# Minibinder substitutions against TcmP

The target is the three-Cys-motif partner protein TcmP from Cyclobacteriaceae.

Target sequence: MAVKDLHDKPFDQGTLTKLEIFEKYTQAWIPVFTITKGPEIFIVDFFAGTGYDIDGVAGSPIRILSKILDFAPLLLKYKTTVILHLNEFKKSKLELLKEATTQYILAHPILKKVLKIDFTSLEFEKSFEREYPHIERLPALVFLDQNGVKFLNRTYLSKLEKTRVTDFLYFVSTSYLKRFRDTPEFKAMGIEMDFITKNPFRFIHQSLLDILRSWLPISSQLKLYPFTIKKPSGIYGLVFGASHPAAVVKFLEIAWKQNELNGSANFDIDEDLNKGQIDLFAGKMLTKKELFQRNLEEGVLSGEVKSNVEAFFFTLDRGHIPIHAKEVLDRLKKDKRVDYRSSSPLITYDNVCKNKLKQDYLLIKKR

Starting binder sequence: MKKIEDLTREELEDYIIFKFADIGSDFDEIYENVKDEVSSYEEFFEKYFFPMLDEAYEDELADMTTEQKEEYKKMLNS

This is the structural model for those sequences.
Amino acid sequence: MAVKDLHDKPFDQGTLTKLEIFEKYTQAWIPVFTITKGPEIFIVDFFAGTGYDIDGVAGSPIRILSKILDFAPLLLKYKTTVILHLNEFKKSKLELLKEATTQYILAHPILKKVLKIDFTSLEFEKSFEREYPHIERLPALVFLDQNGVKFLNRTYLSKLEKTRVTDFLYFVSTSYLKRFRDTPEFKAMGIEMDFITKNPFRFIHQSLLDILRSWLPISSQLKLYPFTIKKPSGIYGLVFGASHPAAVVKFLEIAWKQNELNGSANFDIDEDLNKGQIDLFAGKMLTKKELFQRNLEEGVLSGEVKSNVEAFFFTLDRGHIPIHAKEVLDRLKKDKRVDYRSSSPLITYDNVCKNKLKQDYLLIKKR
Amino acid sequence: MKKIEDLTREELEDYIIFKFADIGSDFDEIYENVKDEVSSYEEFFEKYFFPMLDEAYEDELADMTTEQKEEYKKMLNS
């Protein structure tokens, strides 16, 4: 069998960005559920690959192991075991993965005290069916690093939405969405293809998220966030899904650290570097952050957004971080458009989520 | 605003999760600040990381009723 595409090339920069997001989110995730939800937590990678690229750079399975290793003393203290399931359909890749993970665990024997690892070589549908009882029962972190969009559909999204304590990271290729749009199988999925063709191609991943959100029940707590990844081979993307606001805040912080321009792509997807440099009367184009901040300001001044809690979730729901909202509220108070009792707008994660502080924003009007 | 003593078990569980959500994101900064003062990860956890958790836990308990303290300790130890 030809193995030309396995691990014979270094990871490109887009893949490295994806892997860094996976690694940083795993780091944020493990200690929370070690402390709160033991004795078992579950991590699954349904498209695990081989472990390393040709230059020895760690892929997702080894990065996951490294984060379990980093927290091994904590896992021991709270008597928590990480159950790690790695699926790789190609048997030749699975053998390389088993070798890589075995060598890693041998080099770090403490992992044997805190980790239960197993492997399958199944098609995704069978692997998902096998592991879904664990996802339902345990706090779960789910990686779906597929080569396409096929498995990001109503059935699998609904199953993940119905669980109580599941975070997931889908990696998709949007070129498959364009390729499959006219097939009978894809049309049967009920996706509106005009949506894909109306916008510039660089936004195709964000357009996909709007479709996915439309499949969720109105009452759903599940939130979906994009991170678009431009690679030499095309436009790809990460879909983060979680229901708990702490998970959303941590992901958005990671995403905005990856790219301070937009928090949603590894490139200047909004073309913001060409905006706002010219202060022309009535013609100034707003950056992504400036547009958000204008919308929040209008929401506060119209009475749509009445409190710190409402402003905090208004901000997260739009894919922005609390500091972006704080800048608006500080300015509105300085300009005597809004007043509130505390010296600060109380809009941080600590104010709203940790300490449950509530503060109304009062409009100051001219007569 | 709902006081801690008025929380259901599920609300108290969410409250605990929010209080400890930063542990993972702060890990790298904490370690880098003190890595030259320790000879192993075990020493780092014992000398710096676990005392930080214990302090946060005690600060959290200061505002709880006796009943809430028992549920909180139960959840942290389960």

Every structure and outcome here comes from computation, not from measurement.

1. Suppose I23->F/D28->L were introduced into the starting binder. What would happen to its binding? It is predicted to weaken. Binder I23 has no steady partner, while D28 forms a salt bridge with target K24. Leucine cannot keep that charge pair, which may explain the loss, but the variant has no reliable placement on the target and either substitution could be responsible.

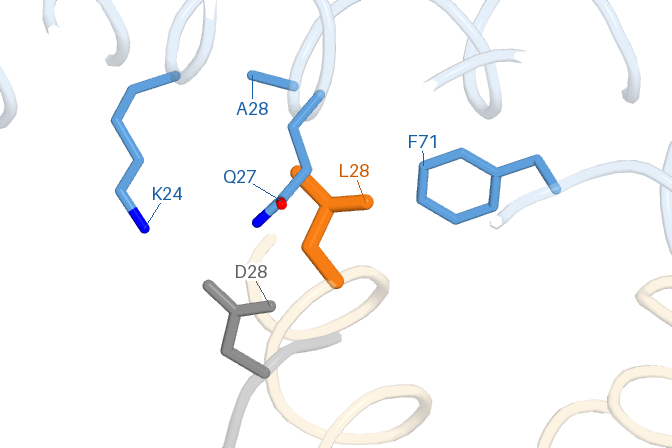
D28->L overlaid on the earlier pose near target K24, Q27, A28 and F71, with the old side chain gray, the new one orange and target residues blue. Only one of the repeated predictions is pictured each time, with dashes for its possible hydrogen bonds; the discussion ignores those that don't recur across predictions.

2. If we swap in D14->A/F45->L, does the binder hold onto the target any differently? Yes, its predicted hold loosens. Binder D14 only grazes target H244, whereas binder F45 rests against target F71 and P73. A smaller leucine may cover that nonpolar patch less well, though the new pose is uncertain and the two effects cannot be separated.

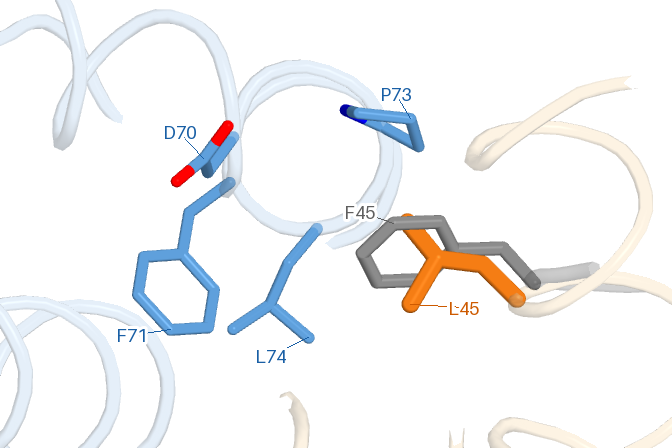
F45->L overlaid on the earlier pose, with target D70, F71, P73 and L74.

3. Is K19->A worth making in the binder? Probably not; binding is predicted to fall. The lysine makes only glancing contact with target K354, and the alanine variant cannot be placed with confidence. The contacts do not explain this loss.

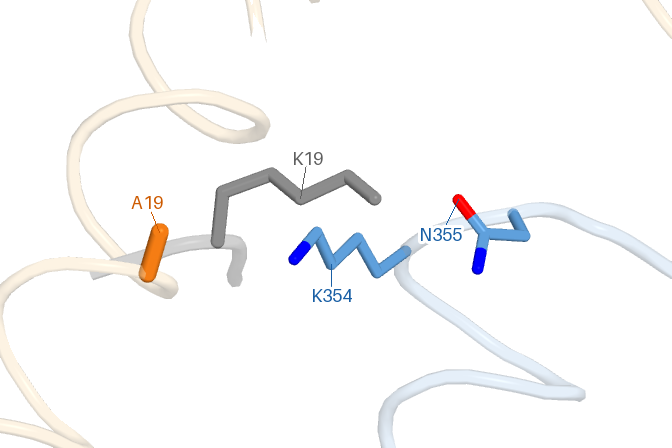
K19->A beside target K354 and N355.

4. Does D22->W weaken or strengthen binding to the target? It weakens it, by prediction. Binder D22 forms salt bridges with target K250 and K354, despite lying near the like charge of target D350. Tryptophan adds bulk and removes the charge, and no dependable pose results. The attraction to the lysines plausibly matters more than the nearby repulsion.

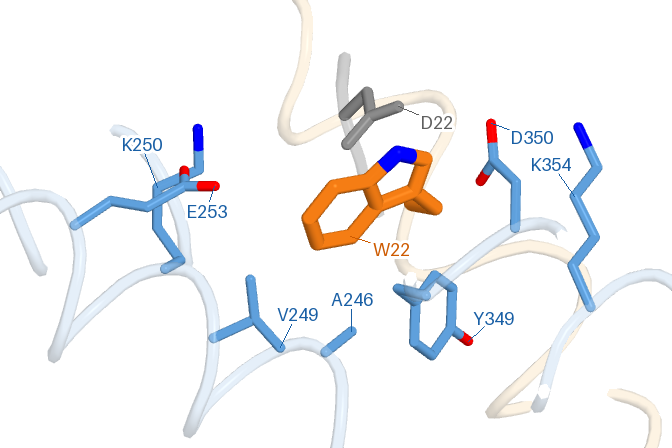
D22->W among target K250, E253, Y349, D350 and K354.

5. A quick check on F50->Y: gain, loss, or wash? A predicted loss, so the starting binder remains the best design so far. F50, in the binder's second helix, lies against target P73, L74 and K77. Tyrosine adds a hydroxyl that may be hard to accommodate on this largely nonpolar surface, although its own contacts are uncertain.

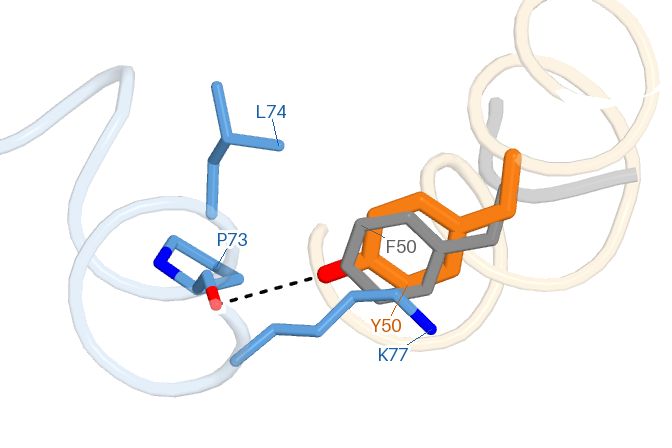
F50->Y with target P73, L74 and K77.

6. Suppose Y57->I were introduced. What would happen to binding? It is predicted to improve greatly, and the substitution is carried forward. Y57, in the binder's second helix, has no steady target contact, and isoleucine merely brushes target Y78. Elsewhere, binder M1 loses contact with target L357. These changes hardly account for so large a gain; isoleucine may instead help the binder's helices settle together.

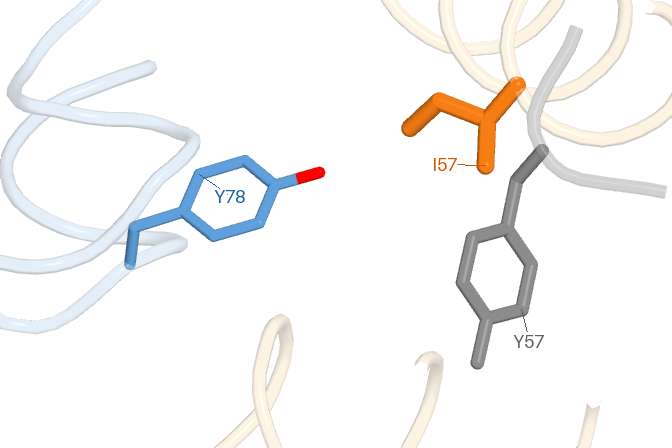
Y57->I near target Y78.

7. If we swap Y15->R into the design carrying I57, does it hold on any differently? Yes, it is expected to hold less well. In the binder's first helix, arginine lies against target K354, which tyrosine only skims. Hydrogen bonds also appear from binder D14 to target H244 and from binder Y41 to target D70. The added contacts do not explain the decline, though a positive charge beside a lysine may be costly.

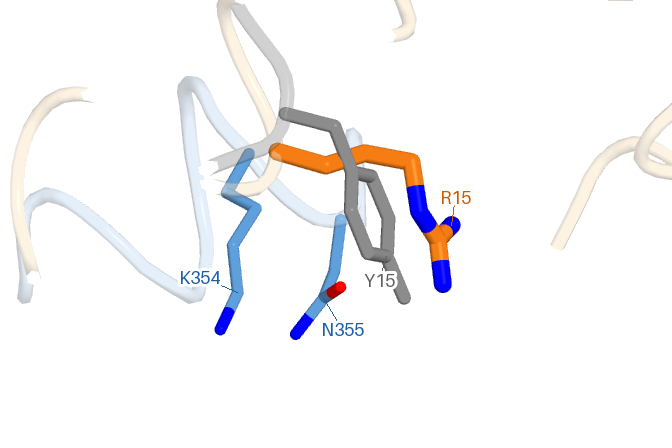
Y15->R beside target K354 and N355.

8. Is F20->Y worth a try? Probably not; binding is predicted to fall sharply. Both rings reach from the binder's first helix to target V32, I35 and T36. Binder D14 and S25 gain hydrogen bonds to target H244 and K250, respectively, while binder E60 comes near the like charge of target D350. That repulsion may contribute, as may the cost of burying a hydroxyl against a mostly hydrophobic patch.

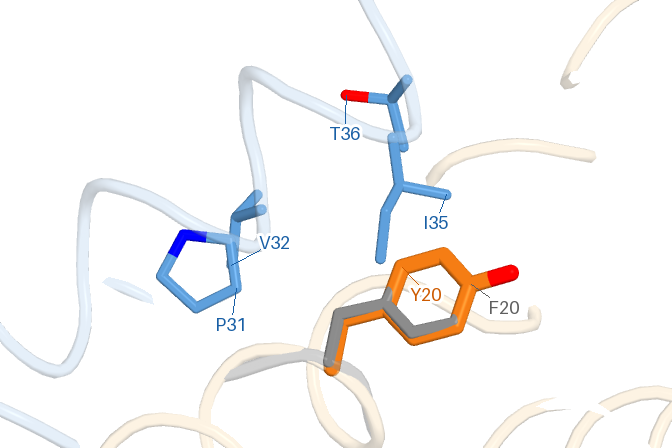
F20->Y with target P31, V32, I35 and T36.

9. Does F20->L weaken or strengthen binding? It strengthens predicted binding, and joins Y57->I in the best design so far. Leucine keeps the contacts with target V32 and I35 but gives up T36, which binder L76 now touches. Taken with the tyrosine result, this suggests that the patch prefers a compact hydrophobic side chain to an aromatic ring, especially one with a polar tip.

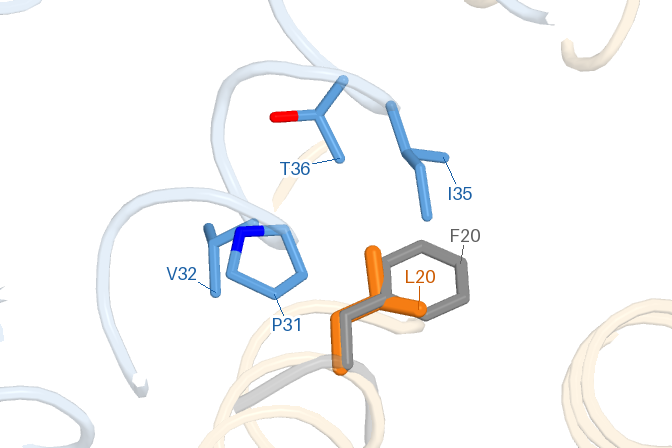
F20->L with target P31, V32, I35 and T36.

10. A quick check on A21->L: gain, loss, or wash? A predicted wash, so alanine stays. Binder A21 touches target K250, and leucine also reaches target A28, V32 and A246. Binder D28 gains a hydrogen bond to target Q27 and is no longer close to the negative charge of target D70. The contacts look more favorable, yet touching more of the target brings no clear computed benefit.

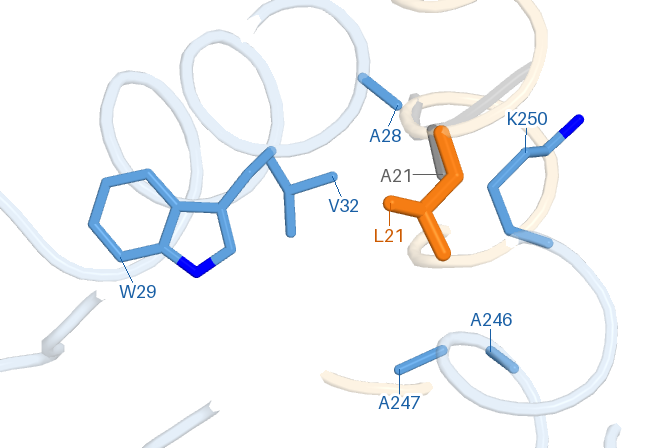
A21->L among target A28, V32, A246 and K250.

11. Suppose F45->L alone were introduced into the best design so far. What would happen to its binding? It is predicted to weaken greatly. F45, in the binder's second helix, sits against target P73, and the leucine variant has no convincing pose. Aromatic rings often stack well on proline, so leucine may lack the flat face this spot needs.

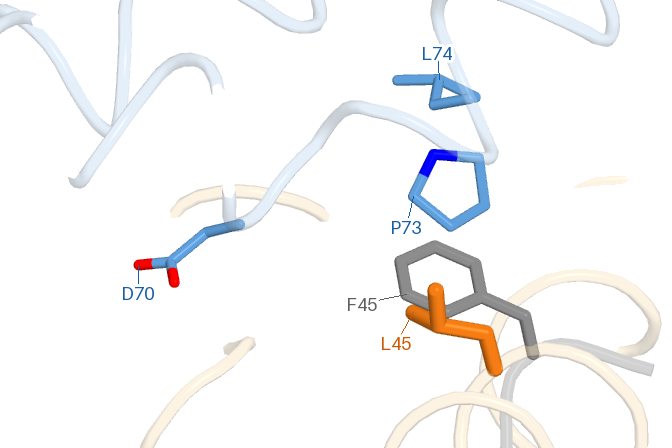
F45->L overlaid on the earlier pose, with target D70, P73 and L74.

12. If we swap in G24->S, does the binder hold on any differently? Yes, its modelled hold is much weaker. G24, in the binder's first helix, makes a backbone hydrogen bond to target Q27; serine instead presses against target A28 and P31. Binder Y41 shifts its hydrogen bond from the backbone of target D70 to the side chain and leaves target P73, while binder F45 picks up target F71. Even a small side chain may disturb the close approach that glycine allows.

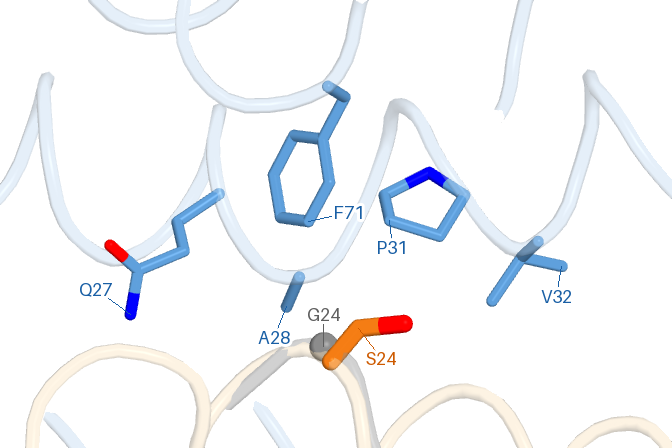
G24->S among target Q27, A28, P31, V32 and F71.

13. Is E13->D/N77->V worth making? Probably, yes. A gain in binding is predicted, and both substitutions are carried forward. The shorter acid at binder position 13 keeps the salt bridge to target K37 and adds contact with target T36. In the binder's third helix, valine settles against target Y78, which asparagine scarcely reaches. Binder E60 gains a backbone hydrogen bond to target K354, while binder L76 leaves target T36. Closer packing at either substituted site could explain the gain.

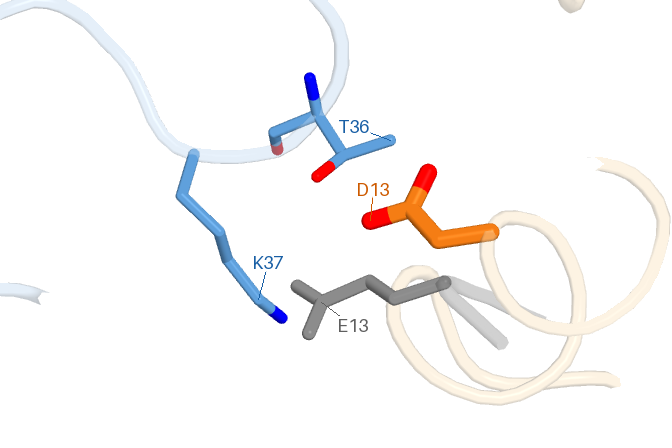
E13->D beside target T36 and K37.

14. Does D14->A/E60->M weaken or strengthen binding? It weakens it greatly, by prediction. In the best design so far, binder D14 hydrogen-bonds to target H244. Binder E60 engages target K354 through packing, a salt bridge and a backbone hydrogen bond, though it also lies near the negative target D350. The variant has no trustworthy pose, perhaps because neither new side chain can replace its acid's polar interactions. How the loss divides between them is unknown.

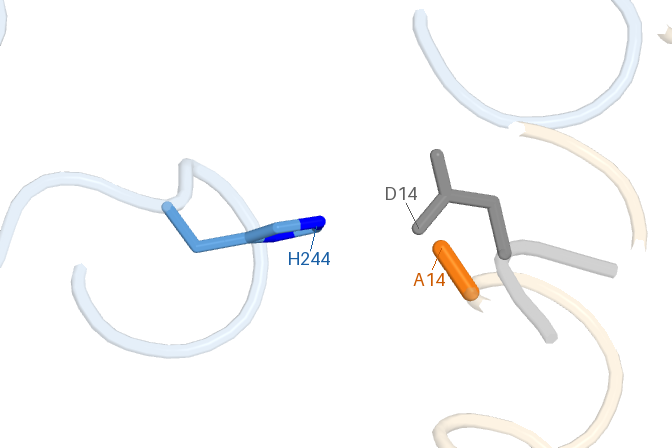
D14->A overlaid on the earlier pose, with target H244.

15. A quick check on G24->S, now that the binder carries D13 and V77: gain, loss, or wash? A predicted loss. This time serine keeps the backbone hydrogen bond to target Q27 while again meeting target A28 and P31. Since serine fares worse with or without that bond, crowding is the likelier common cause.

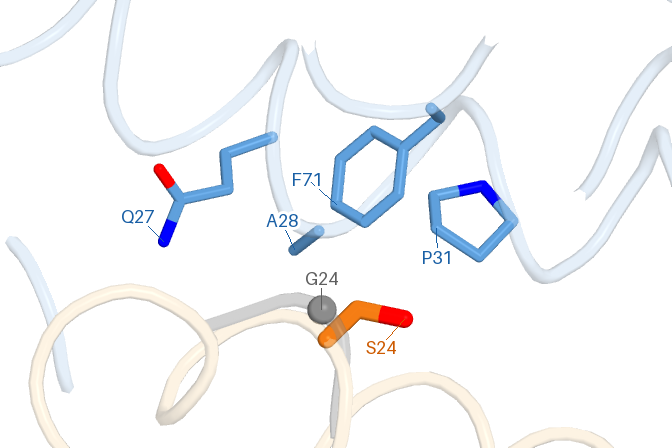
G24->S with target Q27, A28, P31 and F71.

16. Suppose I16->S/F50->I were introduced. What would happen to binding? It is expected to drop steeply. Binder I16 leans on target T36, and binder F50 covers target P73, L74 and K77; where the variant sits is unclear. Serine removes nonpolar bulk and isoleucine replaces a broad ring with a branched chain, so either or both could spoil the fit.

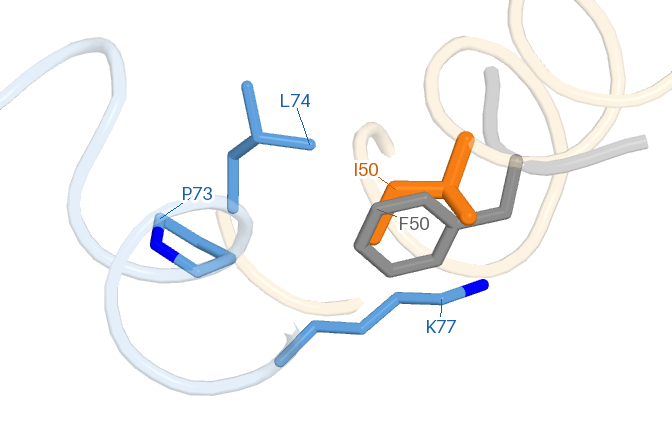
F50->I overlaid on the earlier pose, with target P73, L74 and K77.

The best design overall carries E13->D/F20->L/Y57->I/N77->V. It ranks far above the start in predicted binding, and its interface is modelled with confidence.

Final binder sequence: MKKIEDLTREELDDYIIFKLADIGSDFDEIYENVKDEVSSYEEFFEKYFFPMLDEAIEDELADMTTEQKEEYKKMLVS

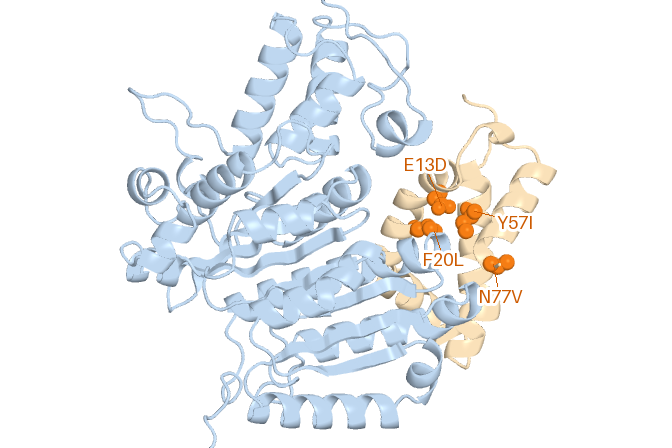
The whole final complex, with the target pale blue, the binder pale orange and side chains that differ from the start as orange spheres.

What does TcmP want from a binder? Along the binder's first helix, the predictions favor leucine at 20 against target V32 and I35, and glycine at 24 beside target Q27. They also favor acids facing target lysines: binder D22 with target K250, and binder D13 with target K37. Binder D14, I16 and E60 contact target H244, T36 and K354, respectively, though their value is tested only in paired substitutions.

In the binder's second helix, the predictions favor phenylalanines at 45 and 50 around target P73, and isoleucine over tyrosine at 57. In the third, valine at 77 meets target Y78 and is favored together with binder D13.

The predictions argue against tyrosine at binder positions 20 and 50, leucine at 45, serine at 24, tryptophan at 22, arginine at 15 and alanine at 19. Overall, they favor well-fitted hydrophobic side chains and matched charges over simply adding contacts.